Interviewer: One lysine stands out at this site, the only positive side chain among acidic and hydrophobic neighbors. It belongs to a carrier domain-containing protein from Eubacteriales, and the binder is a nanobody, numbered sequentially.

Target: MEERIKNVILSVNDTIDLDDPDLNIAEDLDSMDIIALIAELEDEFDIEITMEEKNEENFENVDTLAQMIERLA

Starting nanobody: QVQLVETGGGLVQAGGSLRLSCATSGFTFSLADMGWYRQAPGKERELVASIDRGGRTDYADSVKGRFTISRDNAKNTISLEMNSLKPDDTAVYYCNIVLLLGKPNDNWGQGTQVTVSS

Co-folded model of the target and the binder:
């Protein structure tokens, strides 16, 4: 799951350093990248990301994204 | 570049109705969650209605049952039908992209003034 999430993030923005311990996806991506990321995660994992799930905690890093996706799958 | 143009505001009596429209460009509209915000004098801007890419809606308690948000992906527009208007609804209304839990995109239109007289 984690590698699939990383590949989606890089497809949206290939300048993101996924190995940075200070990575914060919600802060590091711009508005258009966040829109694209949500759409591509929904398509990749066949899930519906509700507005309640669209928060800075779930969109912090790859691990928090994975936890969100597992709840919605 | 994101562009947002609000229209349809005006002066209306309490109990009256208005329909706001928002024309958008510069982004893939069909993928975006959209919302209507308002800012009354001396208050912070607040989200009053939102609609996700799938058409699911949410409303602030203060407008629930009176306001209806809708979207037209073919025209890249959203609308806000406002019924049973109250003086407390007086504000400048703005549309915007809704990002994470009500956080708007940084780019704003001019807004449209709604004034509800008692």
């Amino acid at each position: 799951m984690e590698e699939r999430i990383k590949n989606v993030i890089l497809s949206v923005n290939d300048t993101i350093d996924l190995d940075d311990p200070d990575l914060n996806i919600a802060e590091d991506l711009d508005s258009m990248d966040i829109i694209a990321l949500i759409a591509e995660l929904e398509d990749e994992f066949d899930i519906e990301i509700t507005m309640e799930e669209k928060n800075e905690e779930n969109f912090e890093n790859v691990d928090t994204l994975a936890q969100m996706i597992e709840r919605l799958a | 570049q994101v562009q947002l143009v609000e229209t349809g505001g005006g002066l209306v009596q309490a109990g009256g109705s208005l329909r706001l429209s928002c024309a958008t460009s510069g982004f893939t509209f069909s993928l975006a969650d959209m919302g209507w915000y308002r800012q009354a004098p001396g208050k912070e801007r607040e989200l009053v209605a939102s609609i996700d890419r799938g058409g699911r809606t949410d409303y602030a308690d203060s407008v629930k049952g009176r306001f209806t948000i809708s979207r037209d992906n073919a025209k890249n527009t959203i609308s806000l039908e406002m019924n049973s208007l109250k003086p407390d609804d007086t504000a400048v209304y703005y549309c915007n992209i809704v990002l994470l839990l009500g956080k708007p995109n940084d780019n704003w239109g001019q807004g449209t003034q709604v004034t509800v007289s008692s």

How certain are the comparisons?

Designer: All structures and outcomes are computed, and none has experimental confirmation. Each step is compared with the reference, the best design so far.

Interviewer: What does methionine in place of the binder's Leu101 do?

Designer: It scores level with the reference, which stays. This CDR3 residue keeps its backbone hydrogen bond to the target's lysine, Lys54, and still rests against Asn55. A backbone bond plausibly tolerates either side chain.

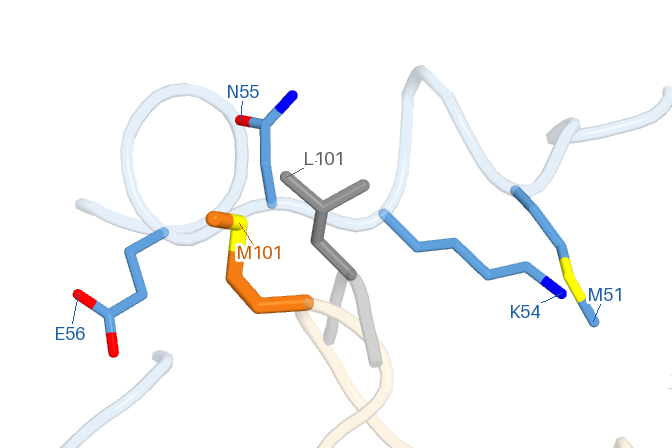
Methionine in place of Leu101 near Lys54 and Asn55, with the old side chain gray, the new one orange and target residues blue. These views use one predicted model apiece and draw its polar contacts as dashes; the text goes by what most predictions agree on, which may be fewer bonds.

Interviewer: And aspartate in place of Leu100, next door?

Designer: That scores above the reference and replaces it. Leucine lies against the target's Ala26, Ile34, Lys54, Asn55 and Phe59, while aspartate only grazes Lys54, Asn55 and Glu56. Leu101 loses its backbone bond but takes over Ala26, Ile34 and Phe59. Perhaps the loop fits better with its neighbor covering that hydrophobic patch.

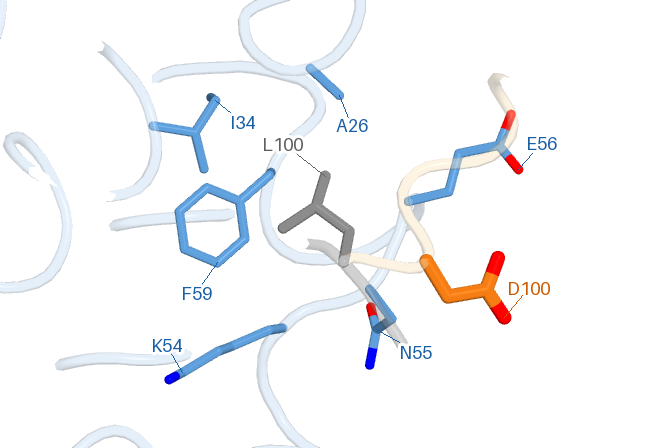
Aspartate in place of Leu100, with target Ala26, Ile34, Lys54 and Phe59.

Interviewer: What about methionine in place of Gly26, tryptophan in place of Ile97 and phenylalanine in place of Lys103?

Designer: Together they score far below the reference, with no reliable placement. Originally, Gly26 brushes the target's Met32, Ile97 meets Ile35, and Lys103 hydrogen-bonds to the backbone of Ala26 and Leu29. Phenylalanine cannot donate those bonds, but no change can be blamed individually.

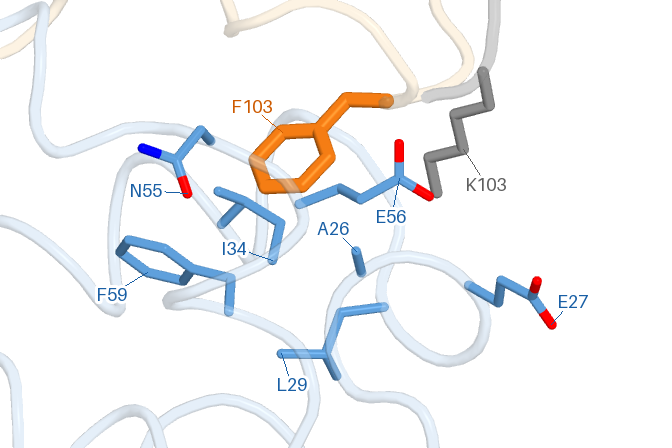
Phenylalanine in place of Lys103, near target Ala26 and Leu29.

Interviewer: With Asp100 present, how does methionine in place of Leu101 fare?

Designer: It scores below the reference, and its binding position is uncertain. Leucine now covers the target's Ala26, Ile34, Asn55 and Phe59, and a more flexible chain may hold this arrangement less steadily.

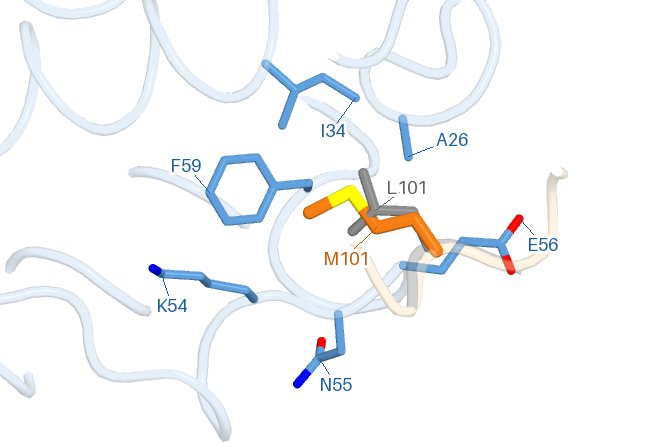
Methionine in place of Leu101, with target Ala26, Ile34 and Phe59.

Interviewer: Glutamate in place of Asp100?

Designer: The score falls far below the reference, and no dependable complex emerges. The charge is unchanged, and aspartate's light touch on the target's Lys54, Asn55 and Glu56 doesn't explain why extra length costs so much.

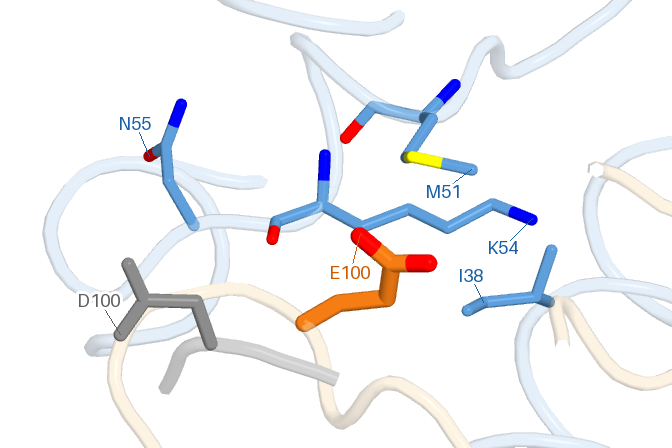
Glutamate in place of Asp100, laid onto the earlier pose, near target Lys54 and Asn55.

Interviewer: Tyrosine in place of Asp100, then?

Designer: That too scores far below the reference. It trades a small acid at the edge of the target's loop for an aromatic ring, but without a trustworthy pose the cause stays open.

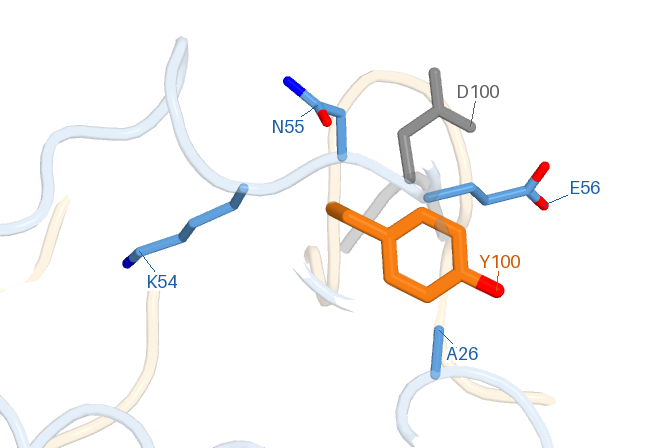
Tyrosine in place of Asp100, near target Lys54, Asn55 and Glu56.

Interviewer: How about tyrosine in place of Leu99?

Designer: It scores far below the reference, leaving the docking unresolved. Leucine sits against the target's helical Ser31 and Ile34, where a long, rigid ring may not fit.

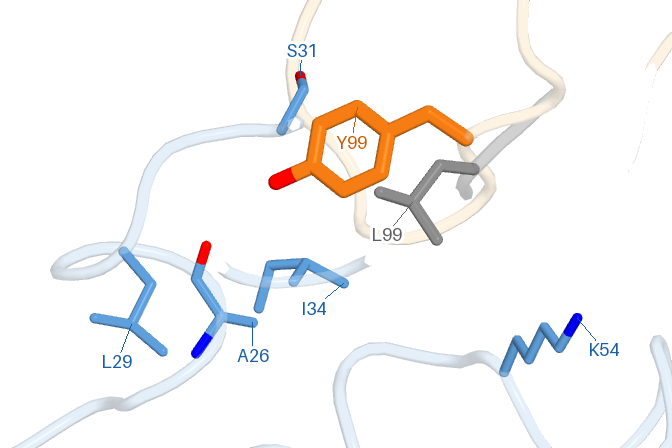
Tyrosine in place of Leu99, beside target Ser31 and Ile34.

Interviewer: In CDR2, what comes of leucine in place of Arg53?

Designer: A score far below the reference, and no convincing pose. Arginine forms a salt bridge with the target's Glu42, which leucine cannot, so that pairing probably helps anchor the loop.

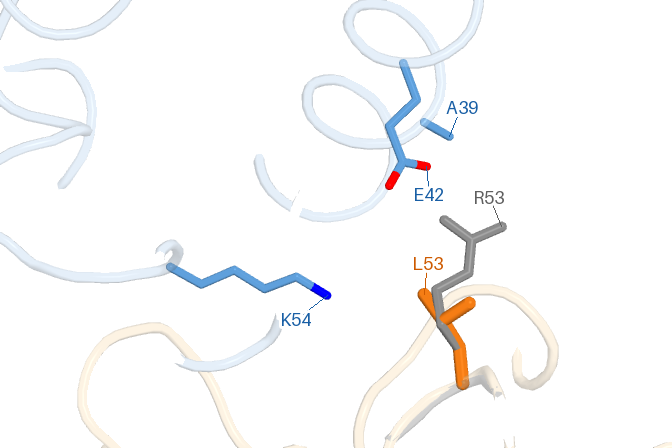
Leucine in place of Arg53, laid onto the earlier pose, near target Glu42.

Interviewer: And arginine in place of the binder's Gly54?

Designer: This scores above the reference and is carried forward. Glycine makes no lasting contact, whereas arginine pairs with the target's Glu42 and leans on Glu48. Added positive charge appears to suit this acidic edge.

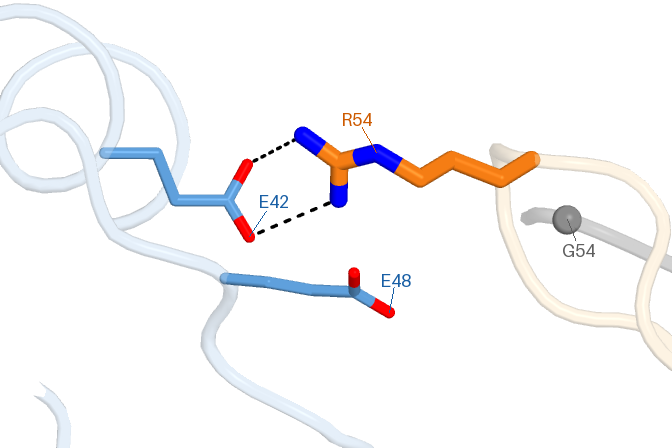
Arginine in place of Gly54, with target Glu42 and Glu48.

Interviewer: In CDR1, serine in place of Asp33?

Designer: It scores below the reference. Aspartate touches the target's Met51 and forms a salt bridge with Lys54; serine, short and neutral, holds neither. The binder's Arg53 finds new partners, but Arg54 lets go of Glu42 and Glu48, so the cost may extend beyond the lost bridge.

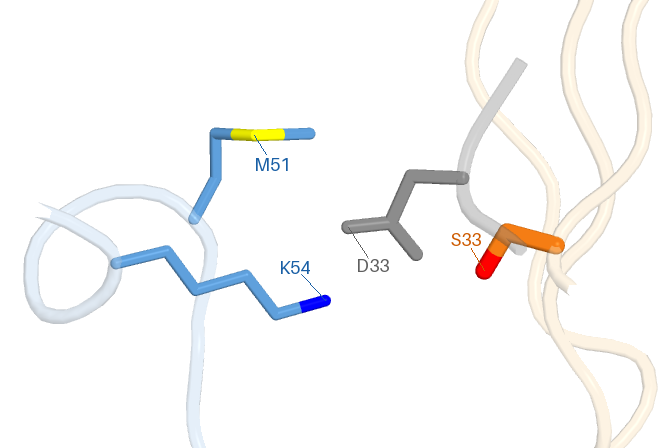
Serine in place of Asp33, near target Met51 and Lys54.

Interviewer: With Arg54 present, what about methionine in place of Leu101?

Designer: Here it scores above the reference and is kept. Methionine retains the target's Ala26, Ile34, Asn55 and Phe59 and also reaches Lys54. Its flexibility may pay once CDR2 is better anchored. The same change has now tied, lost and won, so its value depends on the surrounding design.

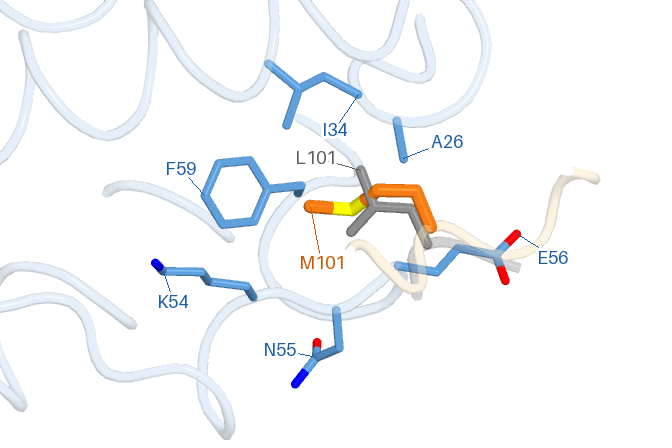
Methionine in place of Leu101, with target Ile34, Lys54 and Phe59.

Interviewer: What of valine in place of Leu31, lysine in place of Arg56 and tryptophan in place of Asp100?

Designer: The combination scores far above the reference and succeeds it. The pose shifts, and Trp100 spreads across the target's Ala26, Ile34, Lys54, Asn55, Glu56 and Phe59, displacing the binder's Met101 from Ala26. Val31 keeps leucine's contact with Ala39, adds Ile38 and hydrogen-bonds through its backbone to Lys54. The binder's Lys56 drops arginine's bridge to Glu48, and Arg54 loses Glu42.

A broad ring on a hydrophobic patch makes chemical sense, but the changes share the credit, and tyrosine's earlier result warns that an aromatic alone may not suffice.

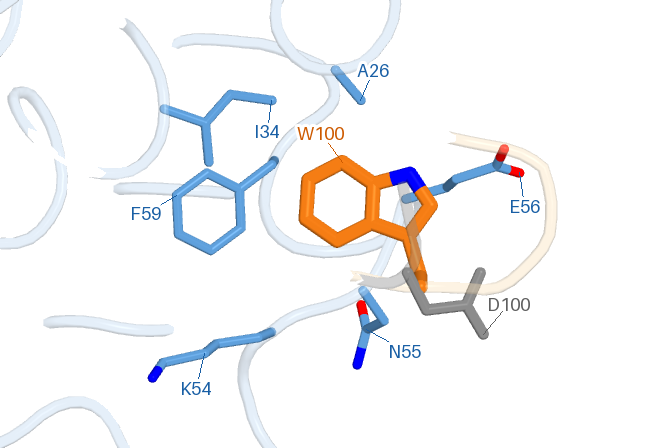
Tryptophan in place of Asp100, with target Ala26, Ile34, Lys54 and Phe59.

Interviewer: How about isoleucine in place of Asp52, methionine in place of Ile97 and isoleucine in place of Asn107?

Designer: They score far below the reference, without a settled pose. In the reference, Asp52 touches the target's Met51, Ile97 covers Ser31, Met32 and Ile35, and Asn107 skims Met32. More hydrophobic surface doesn't help here, though the effects can't be separated.

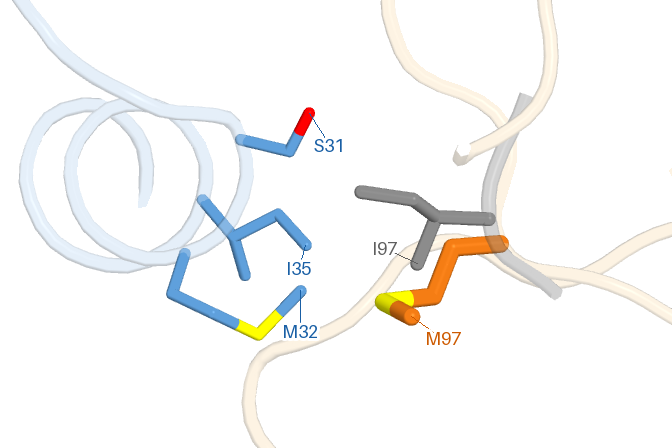
Methionine in place of Ile97, near target Ser31, Met32 and Ile35.

Interviewer: Isoleucine in place of Phe27?

Designer: Its score is far below the reference, and the placement becomes doubtful. The CDR1 ring lies on the target's Met32 and Ile35, which a smaller, branched chain probably cannot span as well.

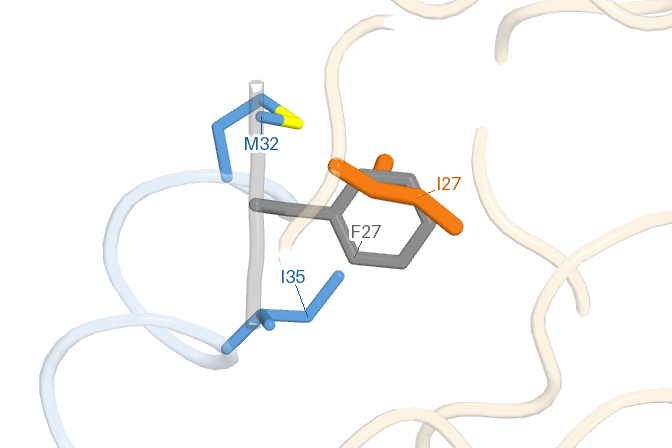
Isoleucine in place of Phe27, beside target Met32 and Ile35.

Interviewer: Histidine in place of Asn105?

Designer: That scores far below the reference. Asparagine only brushes the target's Ser31, and histidine makes no consistent contact. However, the binder's Ile97 loses Ser31 and Met32, and Leu99 moves from Ile34 to Ile35, suggesting that this position helps shape CDR3.

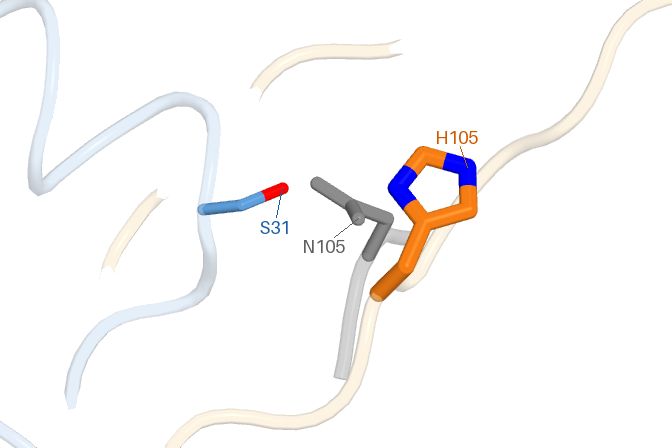
Histidine in place of Asn105, near target Ser31.

Interviewer: And tryptophan in place of Phe27?

Designer: The larger ring scores far below the reference, with no credible docking. Taken with isoleucine, this suggests that the target's Met32 and Ile35 suit phenylalanine's particular size and shape.

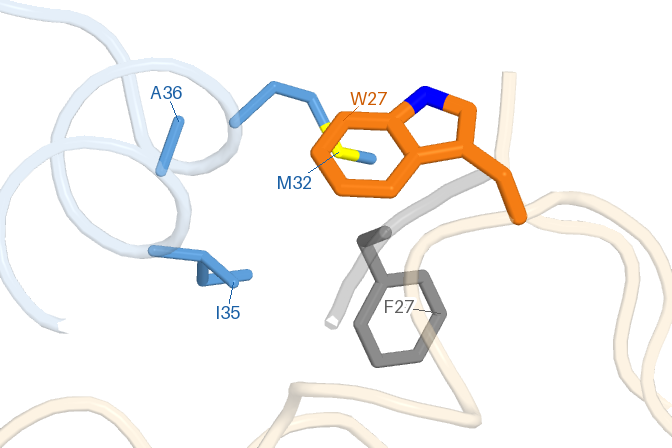
Tryptophan in place of Phe27, with target Met32, Ile35 and Ala36.

Interviewer: What does tyrosine in place of Ile97 do?

Designer: It scores far below the reference, despite touching the same target residues, Ser31, Met32 and Ile35. In CDR1, Phe27 loses Ile35, Thr28 loses Ala39 and Val31 loses Ile38. The extra bulk seems to push that loop off the helix.

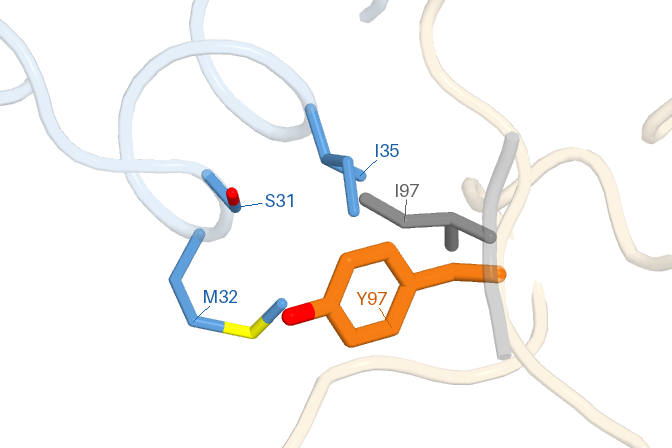
Tyrosine in place of Ile97, against target Ser31, Met32 and Ile35.

Interviewer: Lysine in place of Arg53?

Designer: Even with the charge preserved, it scores far below the reference. Lysine bridges to the target's Glu42 and Glu48 but lacks arginine's hydrogen bond to the Ile49 backbone, and the binder's Asp106 loses a backbone bond with Ser31. Arginine's broad, hydrogen-bonding tip probably matters as well as its charge.

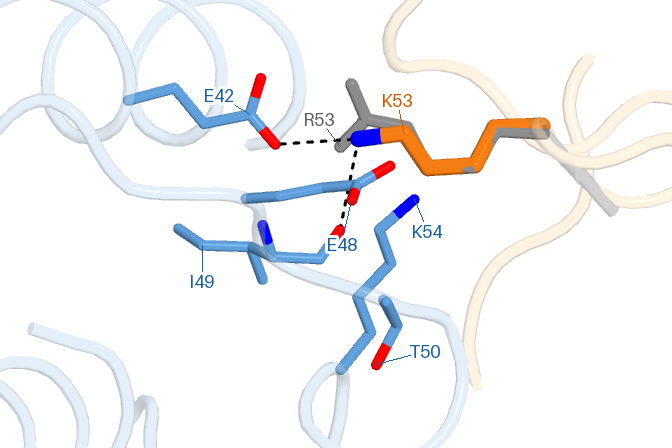
Lysine in place of Arg53, with target Glu42, Glu48 and Ile49.

Interviewer: Which design comes out best overall?

Designer: The one carrying Val31, Arg54, Lys56, Trp100 and Met101. It scores far above the start, with a confidently predicted interface.

Its sequence: QVQLVETGGGLVQAGGSLRLSCATSGFTFSVADMGWYRQAPGKERELVASIDRRGKTDYADSVKGRFTISRDNAKNTISLEMNSLKPDDTAVYYCNIVLWMGKPNDNWGQGTQVTVSS

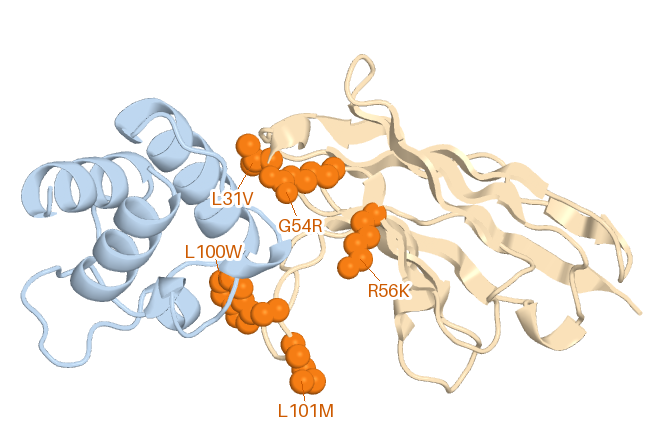
The final complex, with the target pale blue, the binder pale orange and side chains that differ from the start as orange spheres.

Interviewer: So what does this target want from a binder?

Designer: The predictions favor closely fitted hydrophobic side chains along the target's helix from Ser31 to Ala39, supplied by the binder's Phe27, Val31, Ile97 and Leu99. They also favor covering the target's Ala26, Ile34 and Phe59, which Trp100 does in the best design.

Around that core, they favor arginines at binder positions 53 and 54 facing Glu42 and Glu48, and Asp33 opposite the target's lone Lys54. The binder's Lys103 and Asp106 add hydrogen bonds around Ala26, Leu29 and Ser31.

They argue against larger rings at binder positions 27, 97 and 99, shrinking Phe27, removing Asp33's charge, and replacing Arg53 or Asn105. Changes at 100 and 101 need judging afresh in each design, because these neighbors trade places on the same patch.